Editing a nanobody against 3-isopropylmalate dehydratase

The target is 3-isopropylmalate dehydratase from Flavobacteriales, possibly a single domain of it.

Target sequence: MKVTDLNGCQIEVTDLEQAIQITVEYKEYRHKDKGFSEFDKRQKVYWVDMYEKLKVIKEQLLTTKILQQ

Starting nanobody, numbered sequentially along the chain: QVQLVESGGGLVQAGDSLTLSCAASGRTFDVGANGWFRQHPGKEREFVASILRGAFLVYYADSVKGRFTISRDDVKNMVYLQMNSLKPEDTAVYYCAALTLGRFTSDAEKYEYWGQGTQVTVSS

In silico complex, binder last:
């Protein structure tokens, strides 16, 4: 399946549960190096946005499955 | 340190398929994502595709969507680029690159590790 990221790019998601788990890790990741600090701040916002979008998709899929029982 | 080595480039005809490989070695557990870039003669490197560790997120440049597929083998520490329906405008040096954990971008300047490049030439 696909999701549009914060930059407007279409991202292919191959495993929804695993993608959610890795976005949880990455949205909290703190880099030690200072060379990319502004980029890393924007990446945190990116991962938080991606996490929320993937959770919405998961909730929608669960709701659809329940309605089709 | 992470070392990246590309292979699989060559001369092919328009319409052909070709698979590029990228072998990673060294401190590979620090790598969070991989990318493929290409450089046409006289131009800057351009983004082709990227893949997150575990292959759960994948992103393609518009120019290669539907023709190219990025994949990875986490056990072998290999990244692949399957190129189908090749066109003369795909002629370039193709570079494998890597991002550290927590980063996922199409911006070449953020990639910390690079391979040496492999030439792909597509004749009409």
């Amino acid at each position: 399946m696909k999701v549009t990221d914060l930059n407007g790019c279409q991202i292919e998601v191959t495993d929804l549960e695993q993608a959610i788990q890795i976005t949880v890790e990455y949205k909290e990741y703190r880099h030690k190096d200072k060379g990319f600090s502004e980029f890393d701040k924007r990446q945190k916002v990116y991962w938080v946005d991606m996490y929320e979008k993937l959770k919405v998709i998961k909730e929608q899929l669960l709701t659809t499955k329940i309605l089709q029982q | 340190q992470v070392q990246l080595v590309e292979s699989g480039g060559g001369l092919v005809q328009a319409g052909d398929s070709l698979t590029l490989s990228c072998a990673a070695s060294g401190r590979t557990f620090d790598v969070g994502a991989n990318g493929w870039f290409r450089q046409h003669p006289g131009k800057e490197r351009e983004f082709v595709a990227s893949i997150l560790r575990g292959a759960f997120l994948v992103y393609y440049a518009d120019s290669v969507k539907g023709r190219f597929t990025i994949s990875r083998d986490d056990v072998k520490n290999m990244v692949y680029l399957q190129m189908n329906s090749l066109k003369p405008e795909d002629t370039a040096v193709y570079y494998c690159a890597a991002l550290t954990l927590g980063r996922f971008t199409s911006d070449a300047e953020k990639y910390e590790y690079w391979g040496q490049g492999t030439q792909v030439t597509v004749s009409s």

All structures and effects on binding here are a prediction model's guesses, presumably reasonable but not measured.

What does A55G do in the binder's CDR2 loop?

Prediction: The modelled interface improves. Ala55 and Gly55 both make a backbone hydrogen bond to the target's Thr14, so the contacts do not explain the gain. Glycine may let the loop turn more easily. A55G is carried forward into the working design.

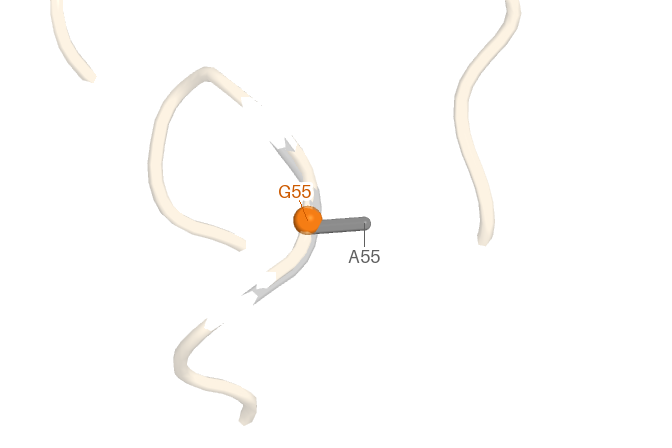
A55G, with no target residue near enough to draw; close-ups show old side chains in gray, new ones in orange and target residues in blue. Here and below, any dashes link polar atoms that lie close in one sampled model; only those that persist from model to model count as bonds in the text.

How does the working design respond to F104T in CDR3?

Prediction: This edit is predicted to diminish binding greatly. The binder's Phe104 rests against the target's Tyr46 and Trp47 and makes a backbone hydrogen bond to Gln43. With threonine, the nanobody cannot be placed reliably. A small polar side chain probably cannot replace the ring on this aromatic surface.

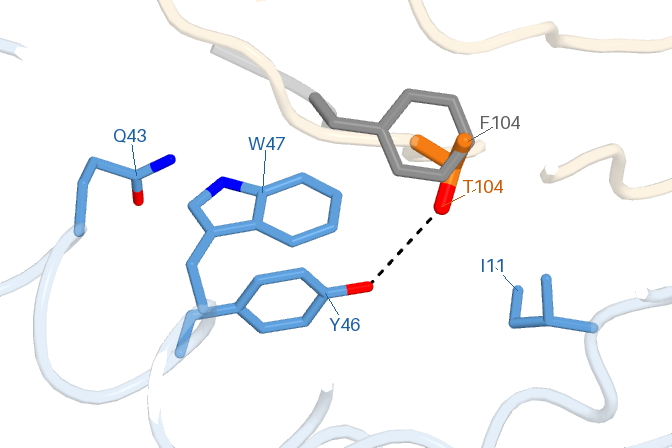
F104T beside the target's Ile11, Gln43, Tyr46 and Trp47.

What happens when L57P in CDR2 comes with G102A in CDR3?

Prediction: The candidate is expected to be a far weaker binder. In the working design, Leu57 nestles among the target's Ile11, Val13 and Trp47, while Gly102 makes a backbone hydrogen bond to that tryptophan. No convincing bound arrangement remains after the edits. Proline could distort the CDR2 backbone, but its effect cannot be separated from the alanine's.

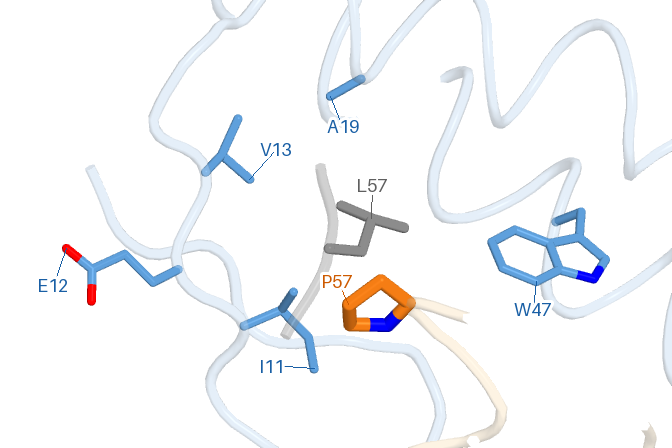
L57P among the target's Ile11, Val13, Ala19 and Trp47.

What is the effect of T105L in CDR3?

Prediction: The modelled interface deteriorates. Thr105 leans on the target's Phe39, whereas leucine finds no lasting partner. Nearby, the binder's Arg103 stops packing against the target's His31, and the binder's Phe104 loses its contacts with Gln43 and Tyr46. Although the binder's Leu57 gains the target's Ala19, the larger residue seems to unsettle CDR3.

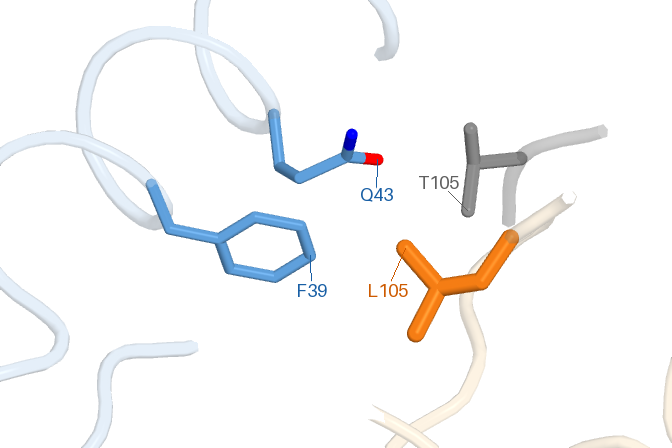
T105L near the target's Phe39 and Gln43.

How does G55D fare in CDR2?

Prediction: It is predicted to be very harmful. Gly55 has a backbone hydrogen bond to the target's Thr14, but with aspartate the whole placement becomes uncertain. Lost backbone freedom or repulsion from the target's Asp15 might contribute, though no contact confirms either.

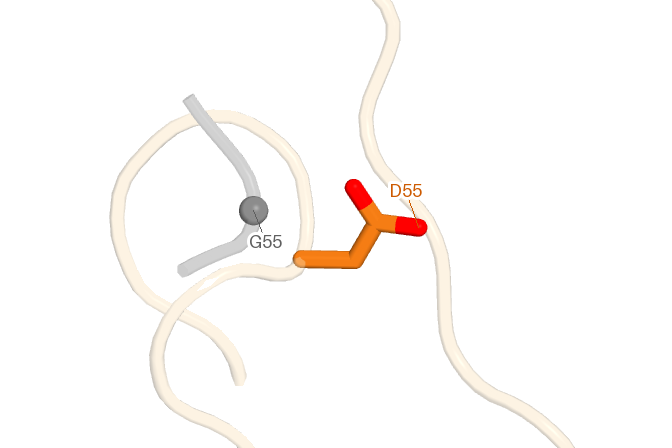
G55D, with no target residue close enough to be shown.

What follows from L101H in CDR3?

Prediction: The modelled interface deteriorates sharply. Leu101 lies against the target's Tyr29 and makes a backbone hydrogen bond to His31. Histidine keeps Tyr29 and both touches and hydrogen-bonds to Tyr26, but gives up the bond to His31, which now bonds to the binder's Thr100. The binder's Arg103 and Phe104 also gain contacts, so the contacts do little to explain so large a drop.

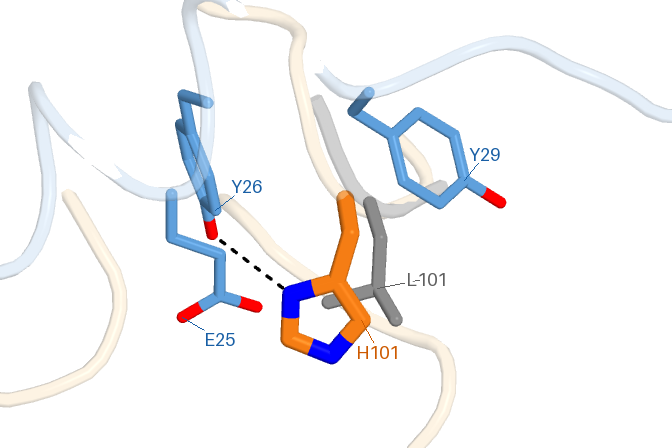
L101H facing the target's Glu25, Tyr26 and Tyr29.

What does L57M do in CDR2?

Prediction: The edit is predicted to be harmless, with no real gain. Methionine keeps leucine's contacts with the target's Ile11 and Trp47 and trades Val13 for Ala19 and Met50. This hydrophobic pocket appears to accept a flexible nonpolar side chain of similar size. The working design keeps Leu57.

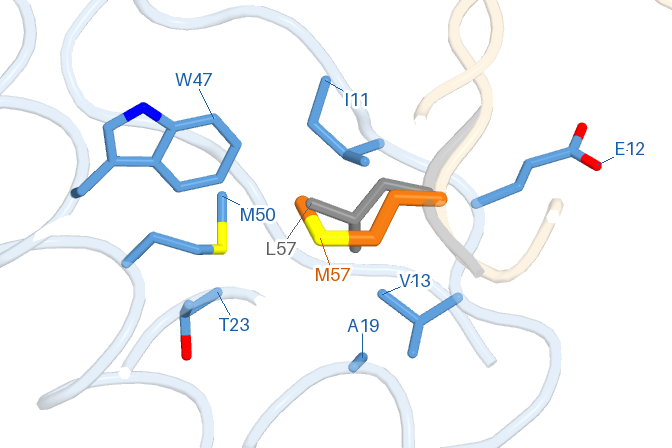
L57M among the target's Ile11, Val13, Ala19, Trp47 and Met50.

How does L101W in CDR3 compare with the working design?

Prediction: It is expected to bind about equally well. Tryptophan preserves the contact with the target's Tyr29 and the backbone hydrogen bond to His31, and spreads onto Glu25 and Tyr26. Set beside histidine, this suggests that hydrophobic character or the His31 bond matters more here than added surface. Leu101 stays.

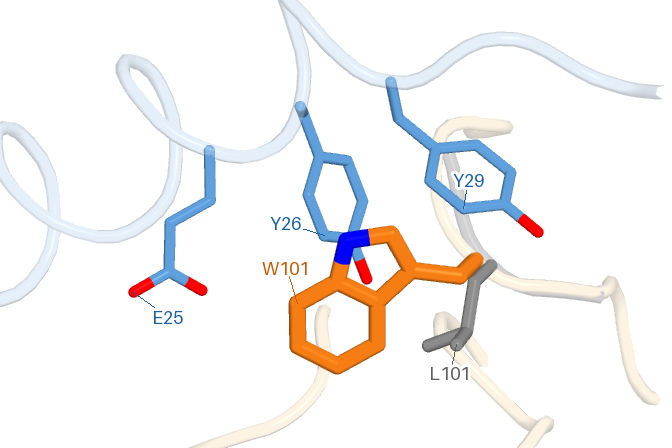
L101W alongside the target's Glu25, Tyr26 and Tyr29.

What happens when F56V in CDR2 is paired with G102L in CDR3?

Prediction: The pair is predicted to boost binding. Like phenylalanine, Val56 pairs backbone to backbone with the target's Thr14 and touches Asp15, Gln18 and Ala19. Gly102 offers only a backbone hydrogen bond to the target's Trp47, whereas Leu102 sets a side chain against Tyr26 and Trp47 and makes a backbone hydrogen bond to Gln43. Covering those rings plausibly helps, though neither edit is tested alone.

CDR2 adjusts too. Its Arg53 gains a backbone hydrogen bond to the target's Tyr26, and its Val58 and Tyr59 settle against the target's Glu12 and Gln10. Its Leu52 leaves the target's Ile22 and Tyr26, and its Gly55 loses the Thr14 bond. Both edits join the working design.

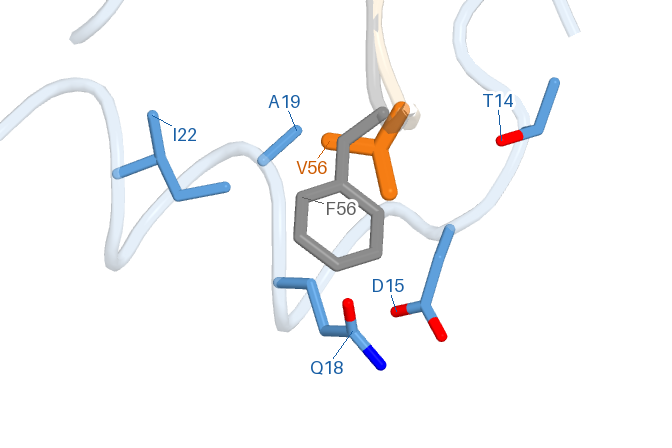
F56V beside the target's Thr14, Asp15, Gln18, Ala19 and Ile22.

What do G54F and L57I do together in CDR2?

Prediction: They are predicted to diminish binding severely. Gly54 only grazes the target's Ile22 and Tyr26, while Leu57 occupies the pocket of Ile11, Val13 and Trp47. The candidate has no dependable position on the target. A bulky ring could crowd the loop, or isoleucine's branch near the backbone could fit the pocket poorly.

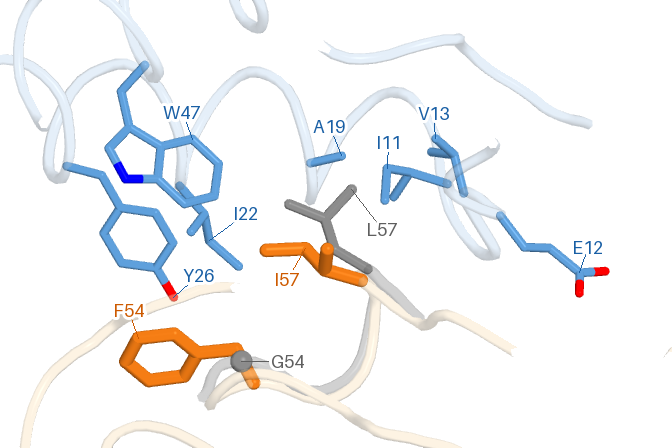
G54F and L57I laid onto the earlier design's pose, with the target's Ile11, Val13, Ile22, Tyr26 and Trp47.

How does F104I fare in CDR3?

Prediction: A much weaker binder is expected. In the current working design, Phe104 sits against the target's Ile11, which isoleucine scarcely reaches. The binder's Gly55 regains its bond to the target's Thr14, but its Arg53 loses the bond to Tyr26 and its Leu101 loses contact with Phe36. Together with F104T, this suggests that the position needs the ring's reach or shape, beyond simple hydrophobicity.

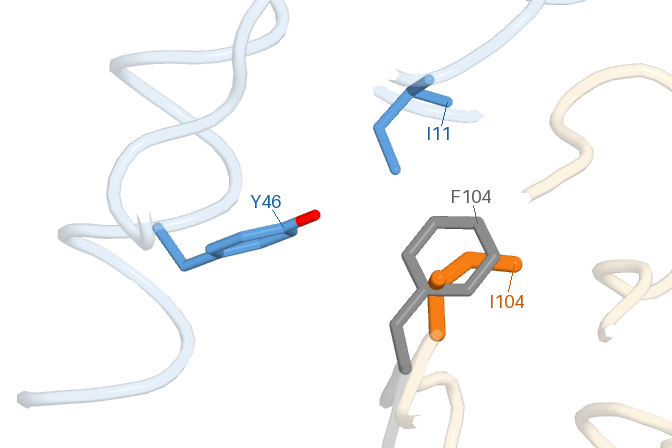
F104I near the target's Ile11 and Tyr46.

What comes of combining G55H in CDR2 with R103I in CDR3?

Prediction: The modelled interface holds about level. His55 brushes the target's Thr14, as glycine does, and also Gln18. Arg103 by now only skims the target's Phe39 and Gln43, and isoleucine rests more fully on Phe39. Both positions seem peripheral in this design, although opposing effects could be cancelling. Neither edit is kept.

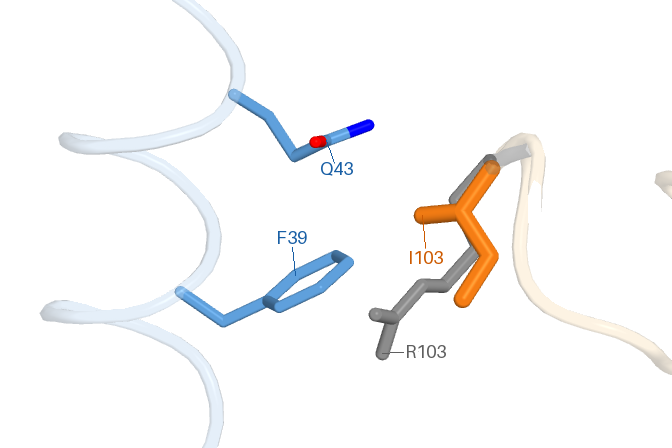
R103I beside the target's Phe39 and Gln43.

What is the effect of L102F in CDR3?

Prediction: Predicted binding is essentially unchanged. Leucine lies against the target's Tyr26 and Trp47; phenylalanine lies against Tyr26 and Tyr29, and the backbone hydrogen bond moves from Gln43 to Trp47. The binder's Arg53 exchanges its bond to Tyr26 for a salt bridge with the target's Glu25. This aromatic patch apparently accommodates either hydrophobic residue, and Leu102 remains.

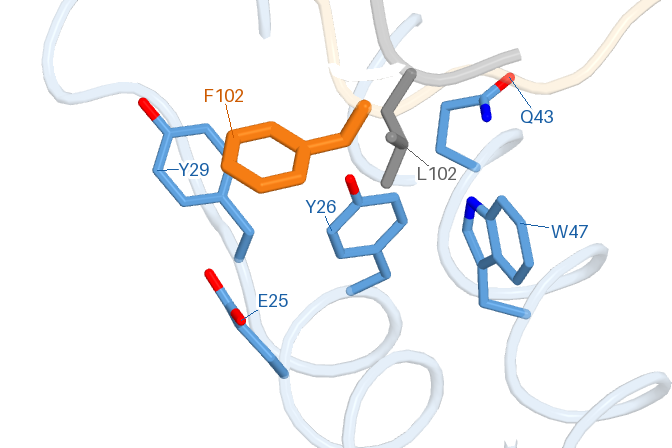
L102F among the target's Glu25, Tyr26, Tyr29, Gln43 and Trp47.

What if V58D in CDR2 accompanies L102F?

Prediction: The combination is predicted to be highly harmful. The binder's Val58 pairs backbone to backbone with the target's Glu12 and rests against it, while its Leu102 covers Tyr26 and Trp47. The edited nanobody finds no trustworthy fit. Since L102F alone is neutral, the damage points to V58D, at least in this pairing. Aspartate would plausibly repel Glu12, and it is poorly suited to strand pairing.

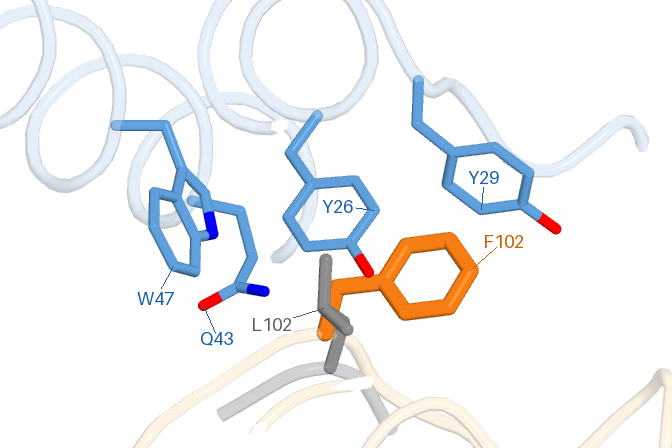
L102F, from the candidate with V58D, near the target's Tyr26, Tyr29, Gln43 and Trp47.

How do G54W and V56S play out in CDR2?

Prediction: The modelled interface deteriorates greatly. Trp54 reaches the target's Gln18 and Ile22, where glycine makes only faint contact with this helix. Ser56 retains valine's partners and adds a hydrogen bond to the target's Thr14. The binder's Arg53 loses its bond to the target's Tyr26, but contacts otherwise grow and do not explain the result. Loop strain or a polar serine in a partly buried spot might.

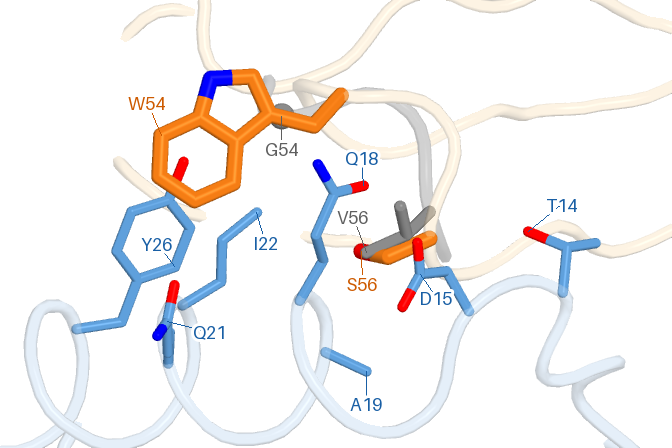
G54W and V56S along the target's Thr14, Asp15, Gln18, Ala19, Ile22 and Tyr26.

What happens with L57D in CDR2 and R103I in CDR3?

Prediction: This candidate is expected to be a far weaker binder. It replaces both the leucine lodged among the target's Ile11, Val13 and Trp47 and an arginine that hardly meets the target, and no reliable complex emerges. R103I is tolerated alongside G55H, so burying aspartate's charge in the hydrophobic pocket is the likelier cause, though it is not tested alone.

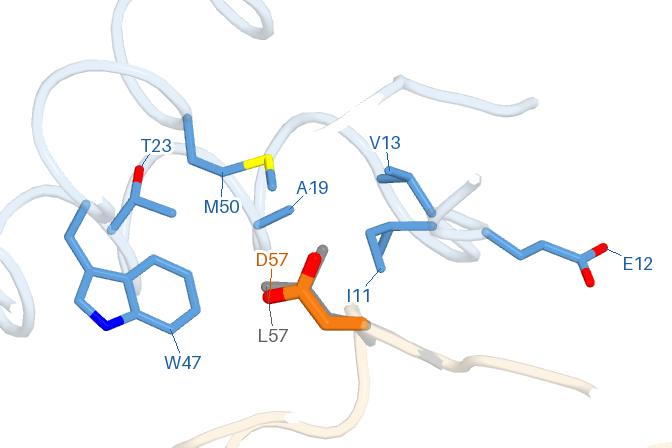
L57D laid onto the earlier design's pose, amid the target's Ile11, Val13, Trp47 and Met50.

What do G55E and Y59K do in CDR2?

Prediction: Together they are predicted to diminish binding. Tyr59 lies across the target's Cys9, Gln10 and Ile11; lysine keeps only Ile11 and adds a salt bridge to Asp5. Glu55 restores a backbone hydrogen bond to the target's Thr14. Meanwhile, the binder's Val58 and Leu102 stop packing against the target's Glu12 and Trp47, respectively. The new polar bonds may not repay the lost packing, but either edit could be responsible.

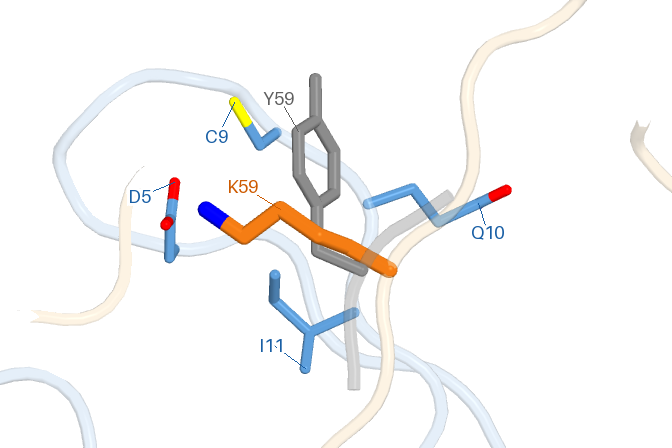
Y59K beside the target's Asp5, Cys9, Gln10 and Ile11.

How does the working design respond to N34M in CDR1 with L52M in CDR2?

Prediction: The candidate is expected to be a stronger binder. Position 34 has no lasting target contact before or after, and Met52 meets the target's Trp47 as leucine does. The differences lie elsewhere: the binder's Val56 and Leu57 reach the target's Ile22 and its Leu102 reaches Tyr29, although its Leu101 leaves Phe36. The methionines may help seat the loops from behind, with their separate shares unknown. Both are carried forward.

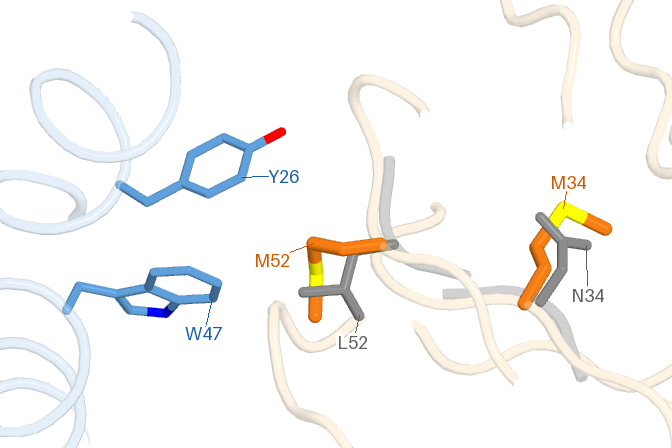
N34M and L52M, with the target's Tyr26 and Trp47.

What follows from G54D in CDR2?

Prediction: The edit is predicted to be harmful. Gly54 just skims the target's Gln18 and Tyr26, whereas aspartate presses against Ile22 and Tyr26 and hydrogen-bonds to the latter. The binder's Arg53 loses its own bond to that tyrosine, as in the G54W candidate. Giving up glycine's flexibility and partly burying a charge may outweigh the new contacts. Gly54 stays.

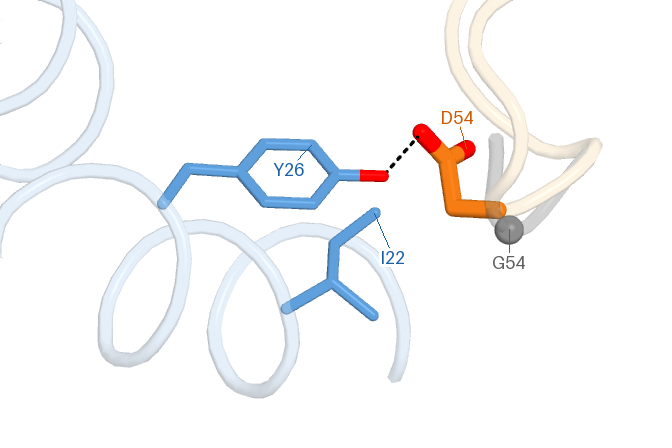
G54D next to the target's Ile22 and Tyr26.

The best design overall carries N34M, L52M, A55G, F56V and G102L. Its interface is modelled with confidence, and it is expected to be a far stronger binder than the starting nanobody.

Final sequence: QVQLVESGGGLVQAGDSLTLSCAASGRTFDVGAMGWFRQHPGKEREFVASIMRGGVLVYYADSVKGRFTISRDDVKNMVYLQMNSLKPEDTAVYYCAALTLLRFTSDAEKYEYWGQGTQVTVSS

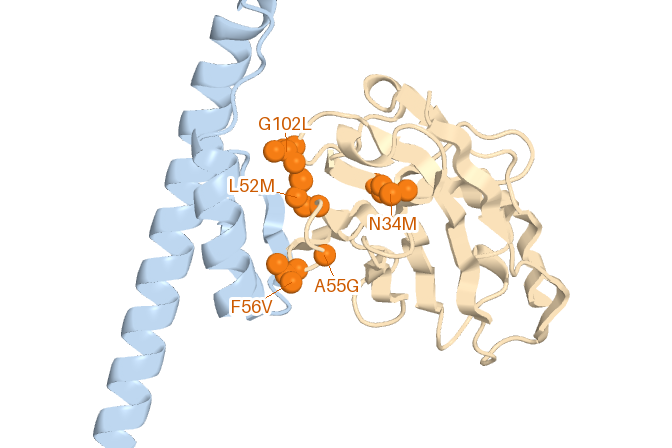
The whole final complex, with the target in pale blue, the binder in pale orange and side chains that differ from the start as orange spheres.

What does this target want from a binder?

The predictions favor a CDR2 that pairs with the target's backbone and fills the hydrophobic surface beside it. The binder's Val56 and Val58 bond to the target's Thr14 and Glu12, and its Tyr59 covers Cys9 and Ile11. Binder position 57 suits leucine or methionine, tucked against the target's Ile11, Ala19 and Trp47. Glycine is the preferred choice at 54 and a sound one at 55, while methionines at 34 and 52 are favored as a pair.

In CDR3, the predictions favor leucine or phenylalanine at 102 against the target's patch of Tyr26, Tyr29 and Trp47, leucine or tryptophan at 101, phenylalanine at 104, and threonine over leucine at 105. Position 103 appears more forgiving.

They disfavor aspartate at binder positions 54 and 55, and probably at 57 and 58, along with histidine at 101 and smaller residues at 104. Bulky rings at 54, serine at 56, proline or isoleucine at 57 and lysine at 59 are suspect, though each appears only alongside another edit. Extra hydrogen bonds or salt bridges are no assurance of better predicted binding, so preserving the backbone pairing and hydrophobic fit comes first.